Substitutions in a nanobody against Protein ApaG

The target was Protein ApaG from Pseudomonadota: MTTNLIHVSVKTSYITAQSQPVEQRYVYSYTITIANQGDEPAQLISRHWRITDANEKLQEVRGTGVVGEQPVIAPGKSYTYTSGVILETETGIMEGSYQMRSESGIEFDAPIPAFALVPPHAVH

The starting nanobody, numbered sequentially like the target, was: QLQLVESGGGLVQAGGSLRLSCTASGSVYLQGWFRQGPGKEREFVASIFVGDGAAFYADSVKGRFTISRDNAKNTLYLQMNSLKSEDTAVYYCAAFRGILFDDLVWGKGTRVTVSS

Predicted starting complex, target first:
């Protein structure tokens, strides 16, 4: 399985309007771009997430597709979507993979590199 | 396994009102309503956080629809007033299974038809 053919990039935002720190609710959006750098179409089948909060609590999520879709991404093209996450701590880390299937029937994982969820004021 | 049971759909005249209900079989902390009109994609209608009752609405329903919960009955409501023909849709109760907004459990839907 070769994961070098799919490139995954992420942008995050802290969502103040939906967050409520006194209730231990910290909401982030993440926008994912999945670029097919290979030479045949590939379909996103499912997702696997690992979410770790500041108390080192790990939550794993597995599910079919993303935002209700299983996009087929042609060579040289990309698919972009936005979703969200709720943490009980101010910060956290997300990482995971997409389960992909090429047009020729090869199944492989596209890794999602770990990224931080941090509010604007929580910089080092 | 979290299950959602919806009720309250039906036929109503424009300008009328309906209340939808959705009972959940387990713990939830964020629930909502979505709808799918004829030939359209499923769209967000309203959501509510169980803890503090913070509610959020699509612009198309603000001022006409009210989302609420009876936490003792674990039941989500959607009060729909001043109904318009464009509100005709299958309405789906949804609960966020975990902490991801796209990790949803769906009800089977209840049809609302608004006649002129």
């Amino acid at each position: 399985m070769t994961t070098n053919l799919i490139h995954v990039s992420v942008k995050t935002s802290y969502i103040t309007a939906q967050s409520q720190p006194v209730e231990q609710r910290y909401v982030y959006s993440y926008t994912i771009t999945i670029a097919n750098q290979g030479d045949e179409p590939a379909q996103l089948i499912s997702r696997h997430w690992r979410i770790t909060d500041a108390n080192e609590k790990l939550q794993e999520v597995r599910g079919t597709g993303v935002v209700g879709e299983q996009p087929v991404i042609a060579p040289g093209k990309s698919y972009t979507y936005t979703s969200g996450v709720i943490l009980e701590t101010e910060t956290g880390i997300m990482e995971g993979s997409y389960q992909m299937r090429s047009e020729s029937g090869i199944e492989f994982d596209a890794p999602i590199p770990a990224f931080a969820l941090v509010p604007p004021h929580a910089v080092h | 396994q979290l299950q959602l049971v919806e009720s309250g759909g039906g036929l109503v005249q424009a300008g009328g009102s309906l209340r939808l209900s959705c009972t959940a079989s387990g713990s939830v902390y964020l629930q909502g309503w979505f709808r799918q009109g004829p030939g359209k994609e499923r769209e967000f209608v309203a959501s509510i956080f169980v803890g503090d009752g913070a509610a959020f609405y699509a612009d198309s329903v603000k001022g006409r629809f009210t989302i609420s919960r009876d936490n003792a009955k674990n039941t989500l409501y959607l009060q729909m007033n001043s109904l318009k023909s464009e509100d005709t849709a299958v309405y789906y109760c949804a609960a966020f299974r975990g902490i991801l907004f796209d990790d949803l459990v769906w009800g089977k839907g209840t049809r609302v038809t608004v006649s002129s």

Everything said here about binding, structures and outcomes alike, came from computational prediction rather than measurement.

Mutant 1. The first substitution changed phenylalanine 49 to tyrosine in the binder's CDR2, and the modelled interaction got weaker. Phe49 had rested against Arg25 and Ile86 of the target. Tyrosine added only a hydroxyl group, yet the mutant had no reliable binding pose, so there were no new contacts to explain the loss. The starting design remained the baseline.

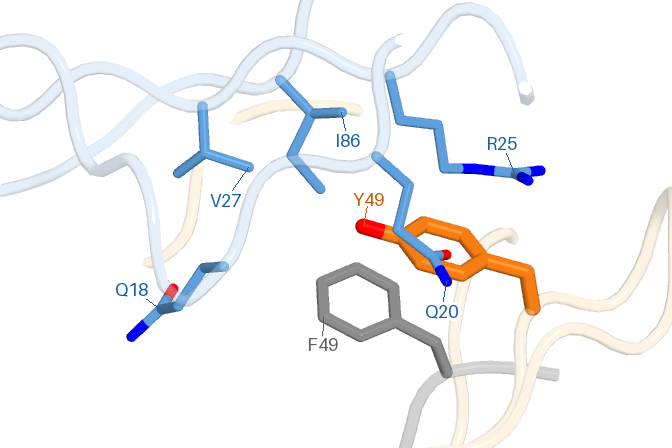
Phenylalanine 49 to tyrosine, with the old side chain in gray, the new one in orange and target residues, including Arg25 and Ile86, in blue. Dashes in these pictures mark polar contacts in a single prediction; the text follows the consensus of the predictions, so the two can differ.

Mutant 2. With leucine 100 changed to glutamine in CDR3, the nanobody was predicted to bind worse. Leu100 had occupied a hydrophobic patch formed by the target's Trp49, Ile51, Val61 and Val85. The mutant could not be placed with confidence; possibly the long, flexible amide gave up that packing without finding polar partners in return.

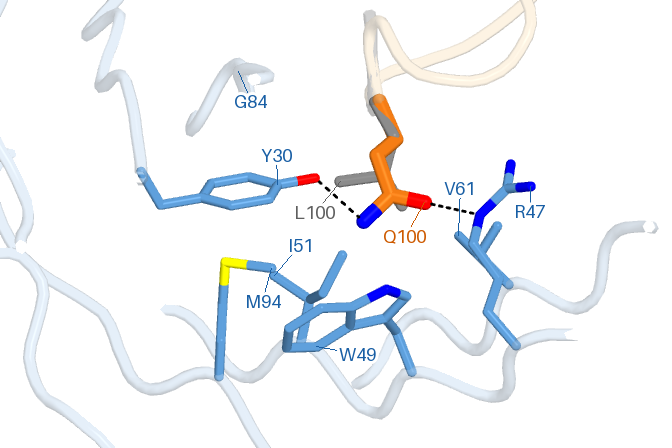
Leucine 100 to glutamine, shown with target residues Trp49, Ile51 and Val61.

Mutant 3. Changing the binder's phenylalanine 49 to glutamine made the modelled interface deteriorate sharply. The ring that had lain against the target's Arg25 and Ile86 was gone, and no dependable pose emerged. A flat aromatic face can pack against both arginine and a branched hydrocarbon, a role that glutamine probably filled poorly.

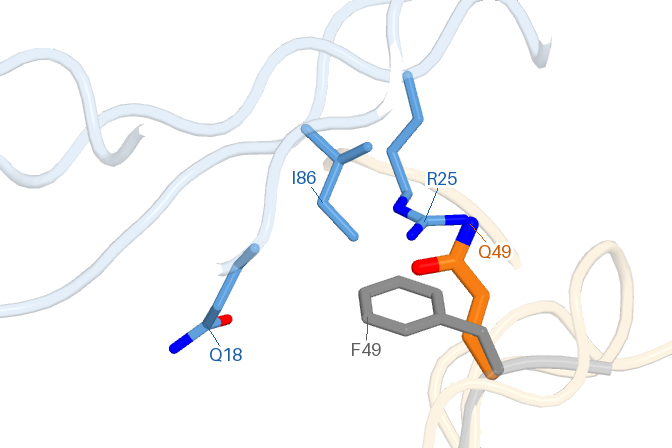
Phenylalanine 49 to glutamine, laid onto the earlier design's pose beside target residues Gln18, Arg25 and Ile86.

Mutant 4. When phenylalanine 101 went to glutamine in CDR3, the binder was predicted to bind much more weakly. Phe101 had packed against Val27, Gly84 and Ile86 on the target's strands and formed a main-chain hydrogen bond with the Gly84 backbone. The mutant's placement was uncertain. Glutamine could in principle make the same backbone bond, so the missing nonpolar packing was the likelier cause.

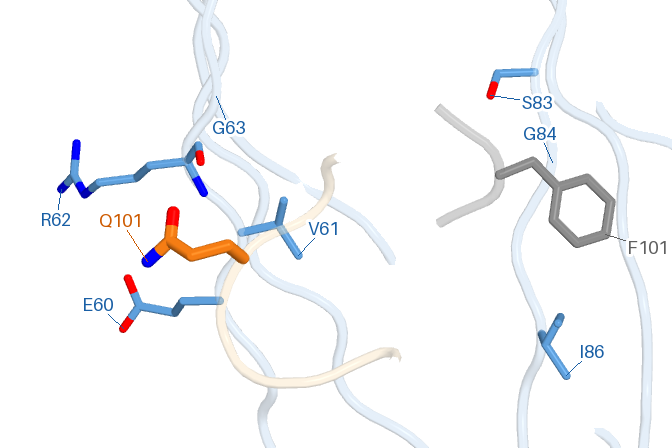
Phenylalanine 101 to glutamine, superimposed on the earlier design's pose, with target residues Val61, Gly84 and Ile86.

Mutant 5. Near the start of CDR3, phenylalanine 96 was changed to leucine, and the modelled interface improved. Phe96 had made no consistent contact with the target, and Leu96 only grazed its Ile86. Elsewhere, binder Asp102 gained packing against target Arg47 and a hydrogen bond to Ser83 while losing touch with Val67, and binder Asp52 came near the like-charged target Glu23. The benefit may have been indirect, with the smaller side chain letting the loop settle differently. This mutant became the baseline.

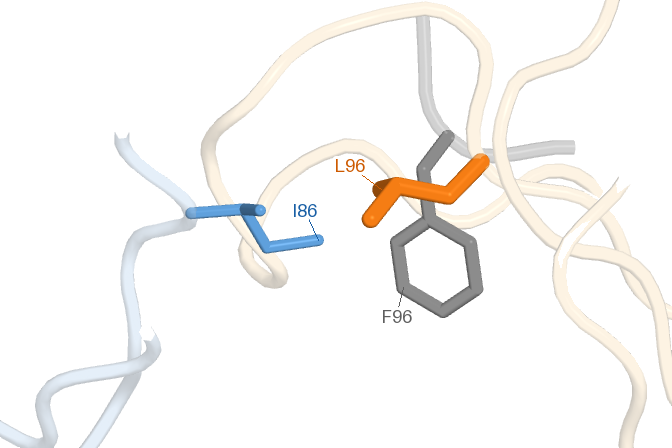
Phenylalanine 96 to leucine, next to target residue Ile86.

Mutant 6. The substitution of aspartate 102 to phenylalanine, further along CDR3, left the modelled interaction far weaker. Asp102 had packed against the target's Arg47, formed a salt bridge with it and hydrogen-bonded to Ser83 through both side chain and backbone. No trustworthy pose was found for the mutant. A phenyl ring offered neither charge nor hydrogen-bonding groups, which probably mattered at this polar spot.

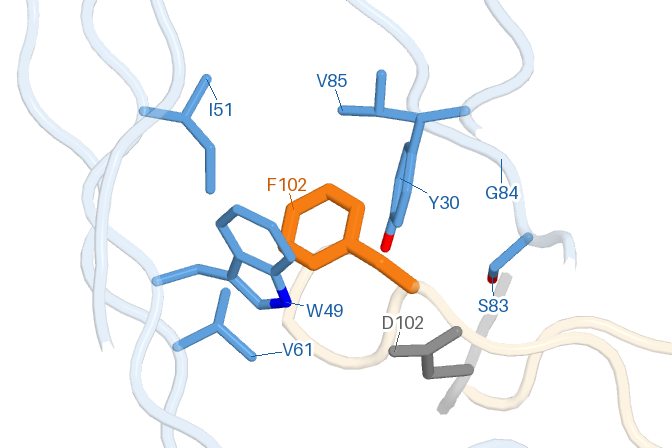
Aspartate 102 to phenylalanine, with target residues Tyr30, Trp49 and Ser83.

Mutant 7. Changing the binder's phenylalanine 101 to leucine left the modelled interaction essentially unchanged. Leu101 kept the backbone hydrogen bond to target Gly84 and the packing against Gly84 and Ile86, though not Val27. Binder Phe56 picked up target Gln20, while binder Tyr29 and Phe49 lost target Ile86. Set beside the glutamine result, this suggested that position 101 needed hydrophobic character more than an aromatic ring. The baseline kept Phe101.

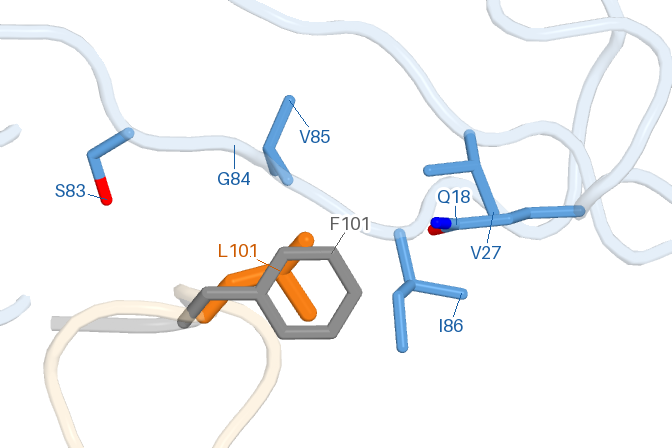
Phenylalanine 101 to leucine, among target residues Val27, Gly84 and Ile86.

Mutant 8. With aspartate 102 changed to glutamine, the nanobody was predicted to bind far worse. Glutamine could still form hydrogen bonds, but it was longer and had no charge for the salt bridge to target Arg47. The complex had no reliable arrangement, and polarity alone appeared insufficient here.

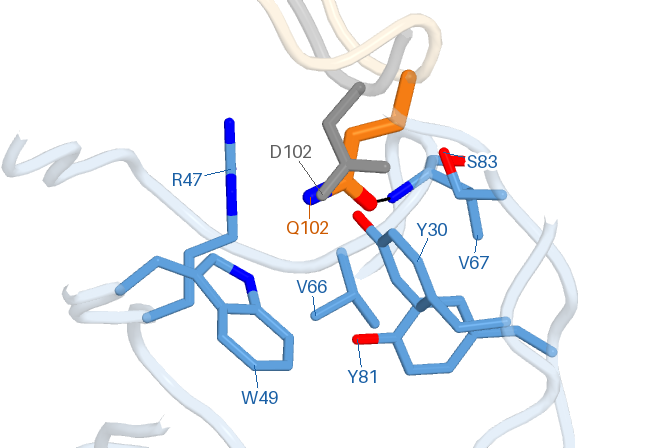
Aspartate 102 to glutamine, near target residues Arg47, Val67 and Ser83.

Mutant 9. The binder's leucine 100 was changed to asparagine, and the modelled interaction got stronger. Asn100 gave up leucine's packing against target Trp49, Ile51 and Val85 but stayed on Val61, and it formed hydrogen bonds to Tyr30, Arg47 and the backbone of Gly84. Binder Phe56 also gained contact with target Ala17. The hydrophobic patch thus had polar partners beside it, and the short amide apparently fitted them where glutamine, one methylene longer, had not. Asn100 joined Leu96 in the baseline.

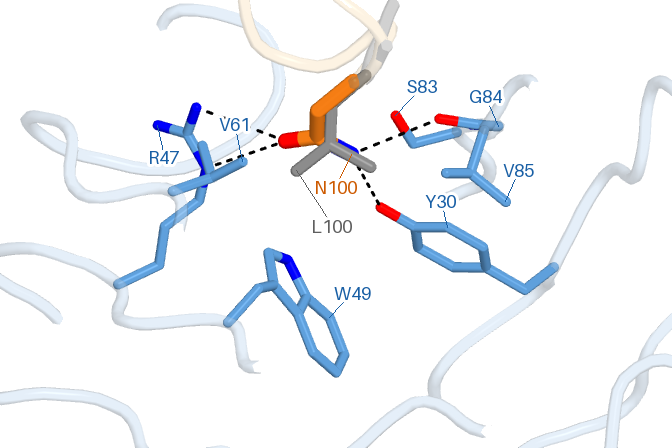
Leucine 100 to asparagine, with target residues Tyr30, Arg47, Val61 and Gly84.

Mutant 10. On changing the binder's aspartate 102 to tryptophan, the modelled interface deteriorated severely. In the new baseline, Asp102 had held its links to target Arg47 and Ser83 while also touching Val66 and hydrogen-bonding to the Val67 backbone. The mutant could not be positioned reliably, and a bulky, neutral indole seemed unable to stand in for the carboxylate in that network.

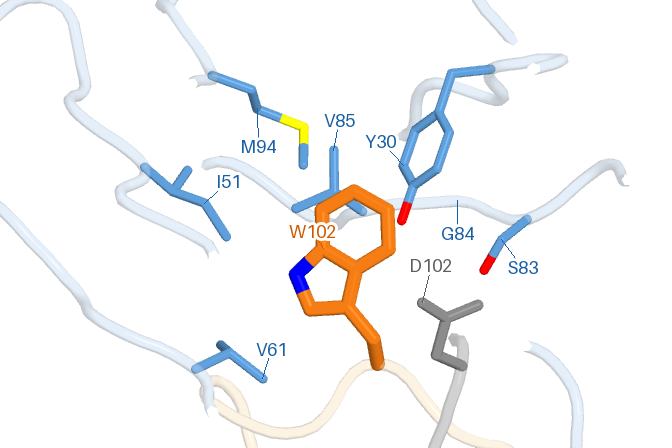
Aspartate 102 to tryptophan, laid onto the earlier design's pose, with target residues Tyr30, Val61 and Ser83.

Mutant 11. A nanobody carrying aspartate 102 to leucine was predicted to bind much more weakly. Leucine roughly matched aspartate's branched shape but could not reproduce its salt bridge to target Arg47 or its side-chain hydrogen bonds. The pose was again uncertain. Excess bulk therefore seemed an incomplete explanation for the losses at this position, whose common feature was the missing carboxylate.

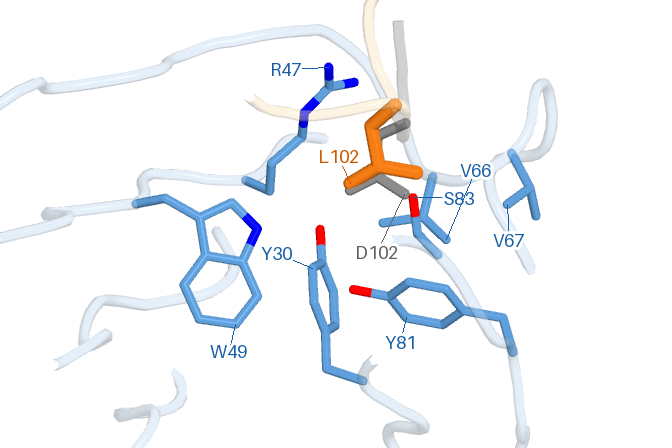
Aspartate 102 to leucine, beside target residues Arg47, Val66, Val67 and Ser83.

Mutant 12. Phenylalanine 49 to tyrosine came up again, now alongside Leu96 and Asn100, and the binder was predicted to bind more tightly. Tyr49 lay against target Arg25 and Ile86 just as phenylalanine had, and binder Ile99 gained packing against Ile86. No hydrogen bond appeared for the hydroxyl, so the contacts did not fully explain the reversal from the first mutant. The effect evidently depended on the rest of the binder. Tyr49 was carried into the baseline.

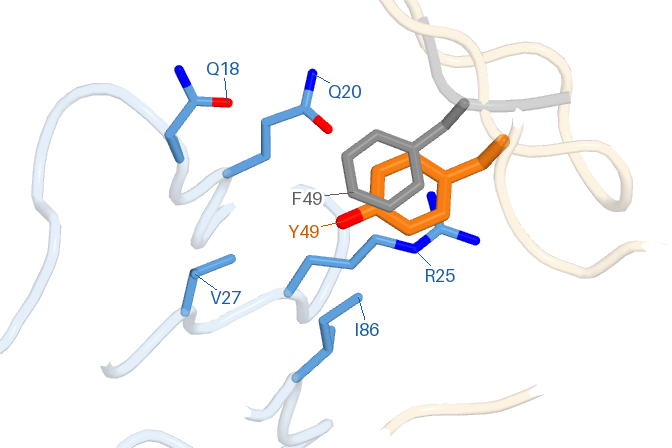
Phenylalanine 49 to tyrosine, with target residues Gln20, Arg25 and Ile86.

Mutant 13. After isoleucine 99 was changed to tryptophan in CDR3, the modelled interaction got weaker. Ile99 had packed against target Ile51, Gln59, Val85 and Ile86, with a backbone hydrogen bond to Ile86. Trp99 kept most of this, reached target Asp53 and Lys57 and added a hydrogen bond to Gln59, but lost Val85, as did binder Phe101. Despite further new contacts elsewhere, binder Asn100 lost its hydrogen bonds to target Arg47 and Gly84. The large ring may have cost its neighbours more than it contributed.

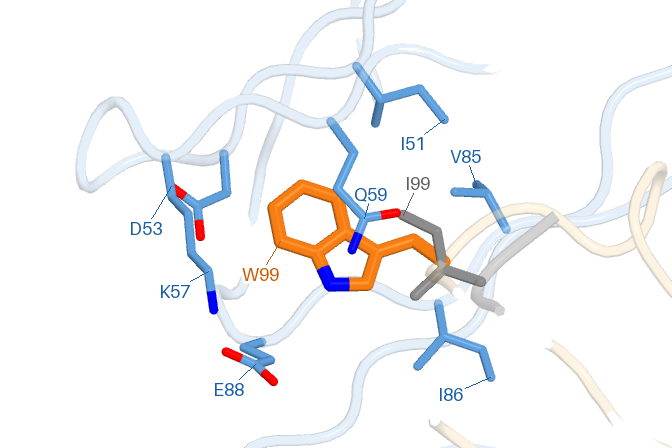
Isoleucine 99 to tryptophan, among target residues Ile51, Asp53, Lys57, Gln59 and Ile86.

Mutant 14. Changing the binder's asparagine 100 to histidine made the modelled interface deteriorate greatly. His100 kept the hydrogen bond to target Tyr30 and packed against Tyr30, Trp49, Ile51, Val61 and Val85, but the bonds to Arg47 and the Gly84 backbone disappeared. Binder Ile99 also lost target Ile51. Broader packing apparently did not compensate for well-placed hydrogen bonds.

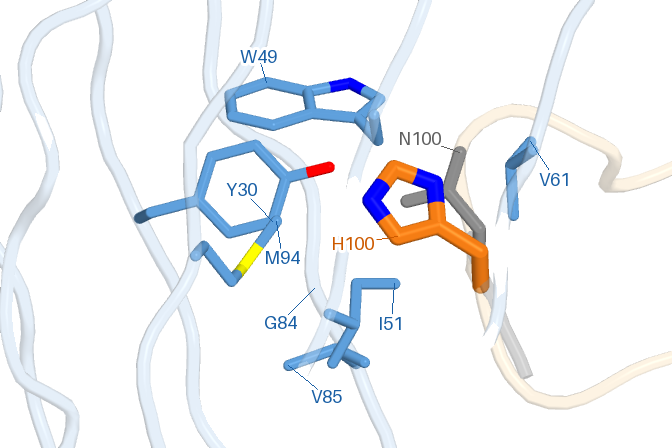
Asparagine 100 to histidine, with target residues Tyr30, Trp49, Ile51 and Val61.

Mutant 15. With phenylalanine 101 changed to tryptophan, the binder was predicted to bind worse. Trp101 preserved the backbone bond to target Gly84 and the packing against Gly84 and Ile86, but lost the Val85 contact that Phe101 made in this baseline. Binder Asp102 gained a hydrogen bond to target Tyr30. These modest changes gave no clear explanation, although the indole may have been too large to sit as well.

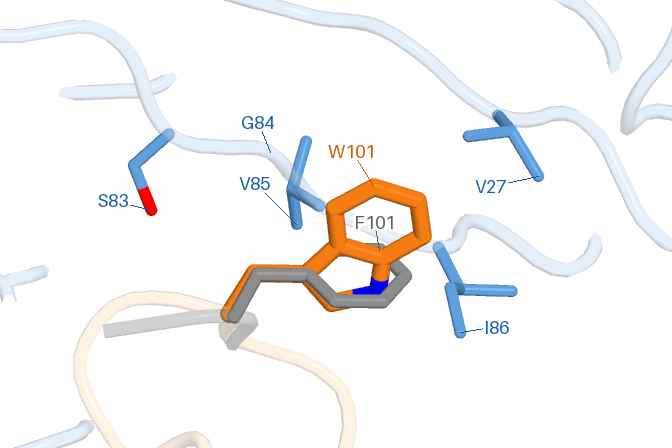
Phenylalanine 101 to tryptophan, beside target residues Gly84, Val85 and Ile86.

Mutant 16. The binder's asparagine 100 went to tyrosine, and the modelled interaction weakened. The pose shifted: Tyr100 left asparagine's partners for target Asp53, Gln59, Leu87 and Glu88, hydrogen-bonding to Asp53 and the backbones of Ile86 and Glu88. Binder Tyr29, Leu30 and Ser47 found new contacts, but binder Ile99 lost its packing against target Ile51, Gln59 and Val85. Tyrosine probably did not fit the original site, and the alternative arrangement seemed to recover only part of the loss.

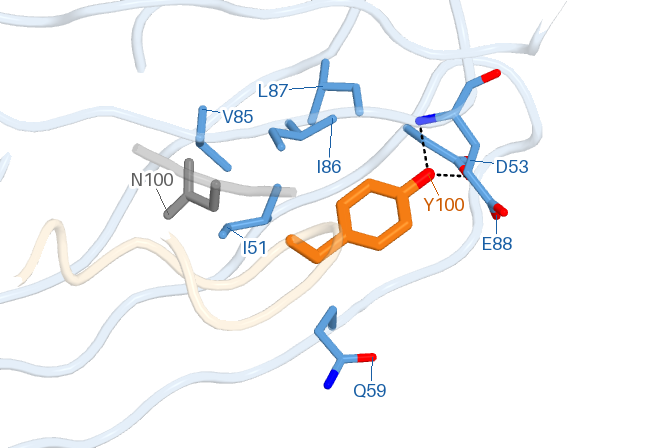
Asparagine 100 to tyrosine, with the old binder laid onto the new pose near target residues Asp53, Gln59, Ile86 and Glu88.

Mutant 17. When aspartate 103 was changed to tyrosine, late in CDR3, the nanobody was predicted to bind far more weakly. Asp103 had formed a salt bridge with target Arg47, whereas Tyr103 merely packed against Arg47 and Gly63. Binder Asn100 lost its own hydrogen bond to that arginine, though binder Asp102 gained one to target Tyr30. Arg47 seemed to favor an acidic partner here even with Asp102 still present.

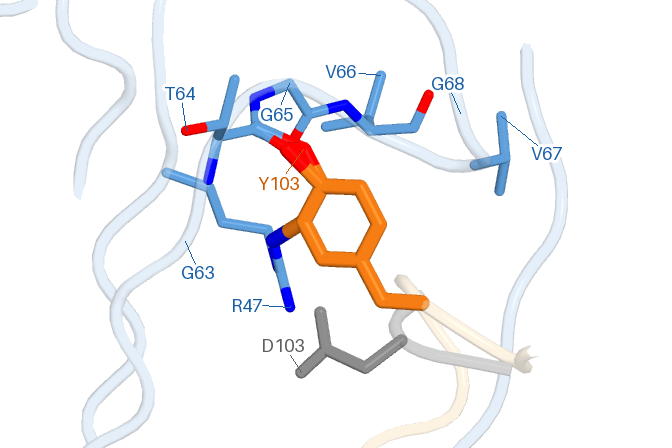
Aspartate 103 to tyrosine, with target residues Arg47 and Gly63 through Gly68.

Mutant 18. The substitution of tyrosine 49 to leucine in CDR2 made the modelled interaction much weaker. Tyr49 had spanned target Arg25 and Ile86, while Leu49 touched only Arg25. Together with the glutamine result, this suggested that the position needed the reach and flat face of an aromatic ring, beyond simple hydrophobicity.

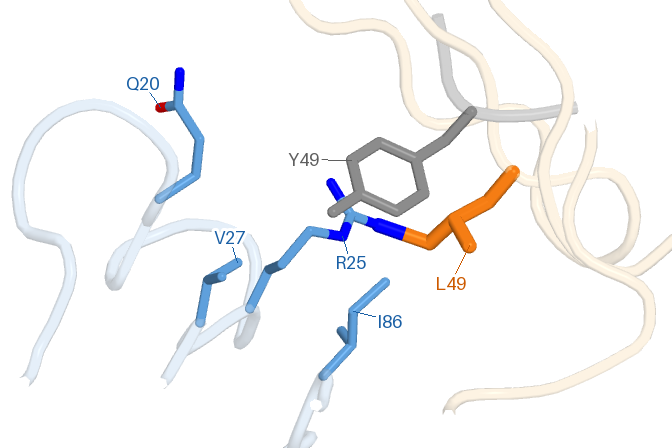
Tyrosine 49 to leucine, near target residues Arg25, Val27 and Ile86.

The best design overall was mutant 12, which combined phenylalanine 96 to leucine, leucine 100 to asparagine and phenylalanine 49 to tyrosine. It was predicted to bind far better than the starting nanobody, although its interface was modelled with only moderate confidence.

Its sequence was: QLQLVESGGGLVQAGGSLRLSCTASGSVYLQGWFRQGPGKEREFVASIYVGDGAAFYADSVKGRFTISRDNAKNTLYLQMNSLKSEDTAVYYCAALRGINFDDLVWGKGTRVTVSS

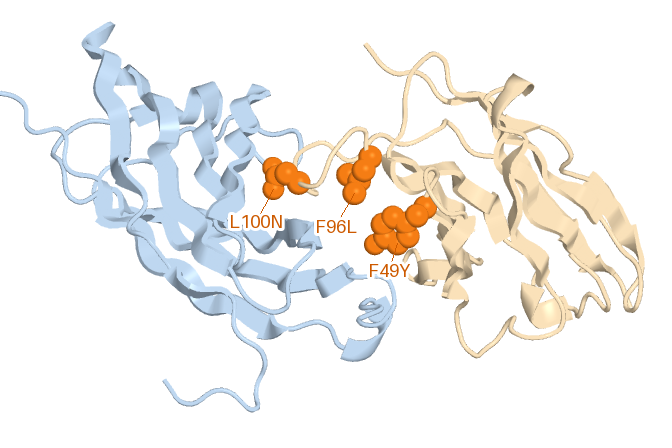
The whole final complex, with the target in pale blue, the binder in pale orange and the side chains that differ from the start as orange spheres.

Taken together, the predictions favored a binder whose residues 99 to 103 carried the interface, with Ile99 and Phe101 pairing backbone to backbone with the target strand at Ile86 and Gly84. Those binder positions suited hydrophobic side chains smaller than tryptophan: isoleucine at 99, and phenylalanine or, in the one background tested, leucine at 101. Between them, position 100 did best with asparagine, a short amide that reached target Tyr30, Arg47 and the Gly84 backbone. Binder positions 102 and 103 strongly favored aspartates facing target Arg47.

Outside that stretch, the predictions favored leucine over phenylalanine at binder position 96, and an aromatic ring at 49 lying across target Arg25 and Ile86, with tyrosine ahead only in the background containing Leu96 and Asn100. They argued against removing either aspartate, giving up the ring at 49, placing glutamine at 100 or 101, and introducing larger rings at 99 to 101, even where those rings reached new parts of the target.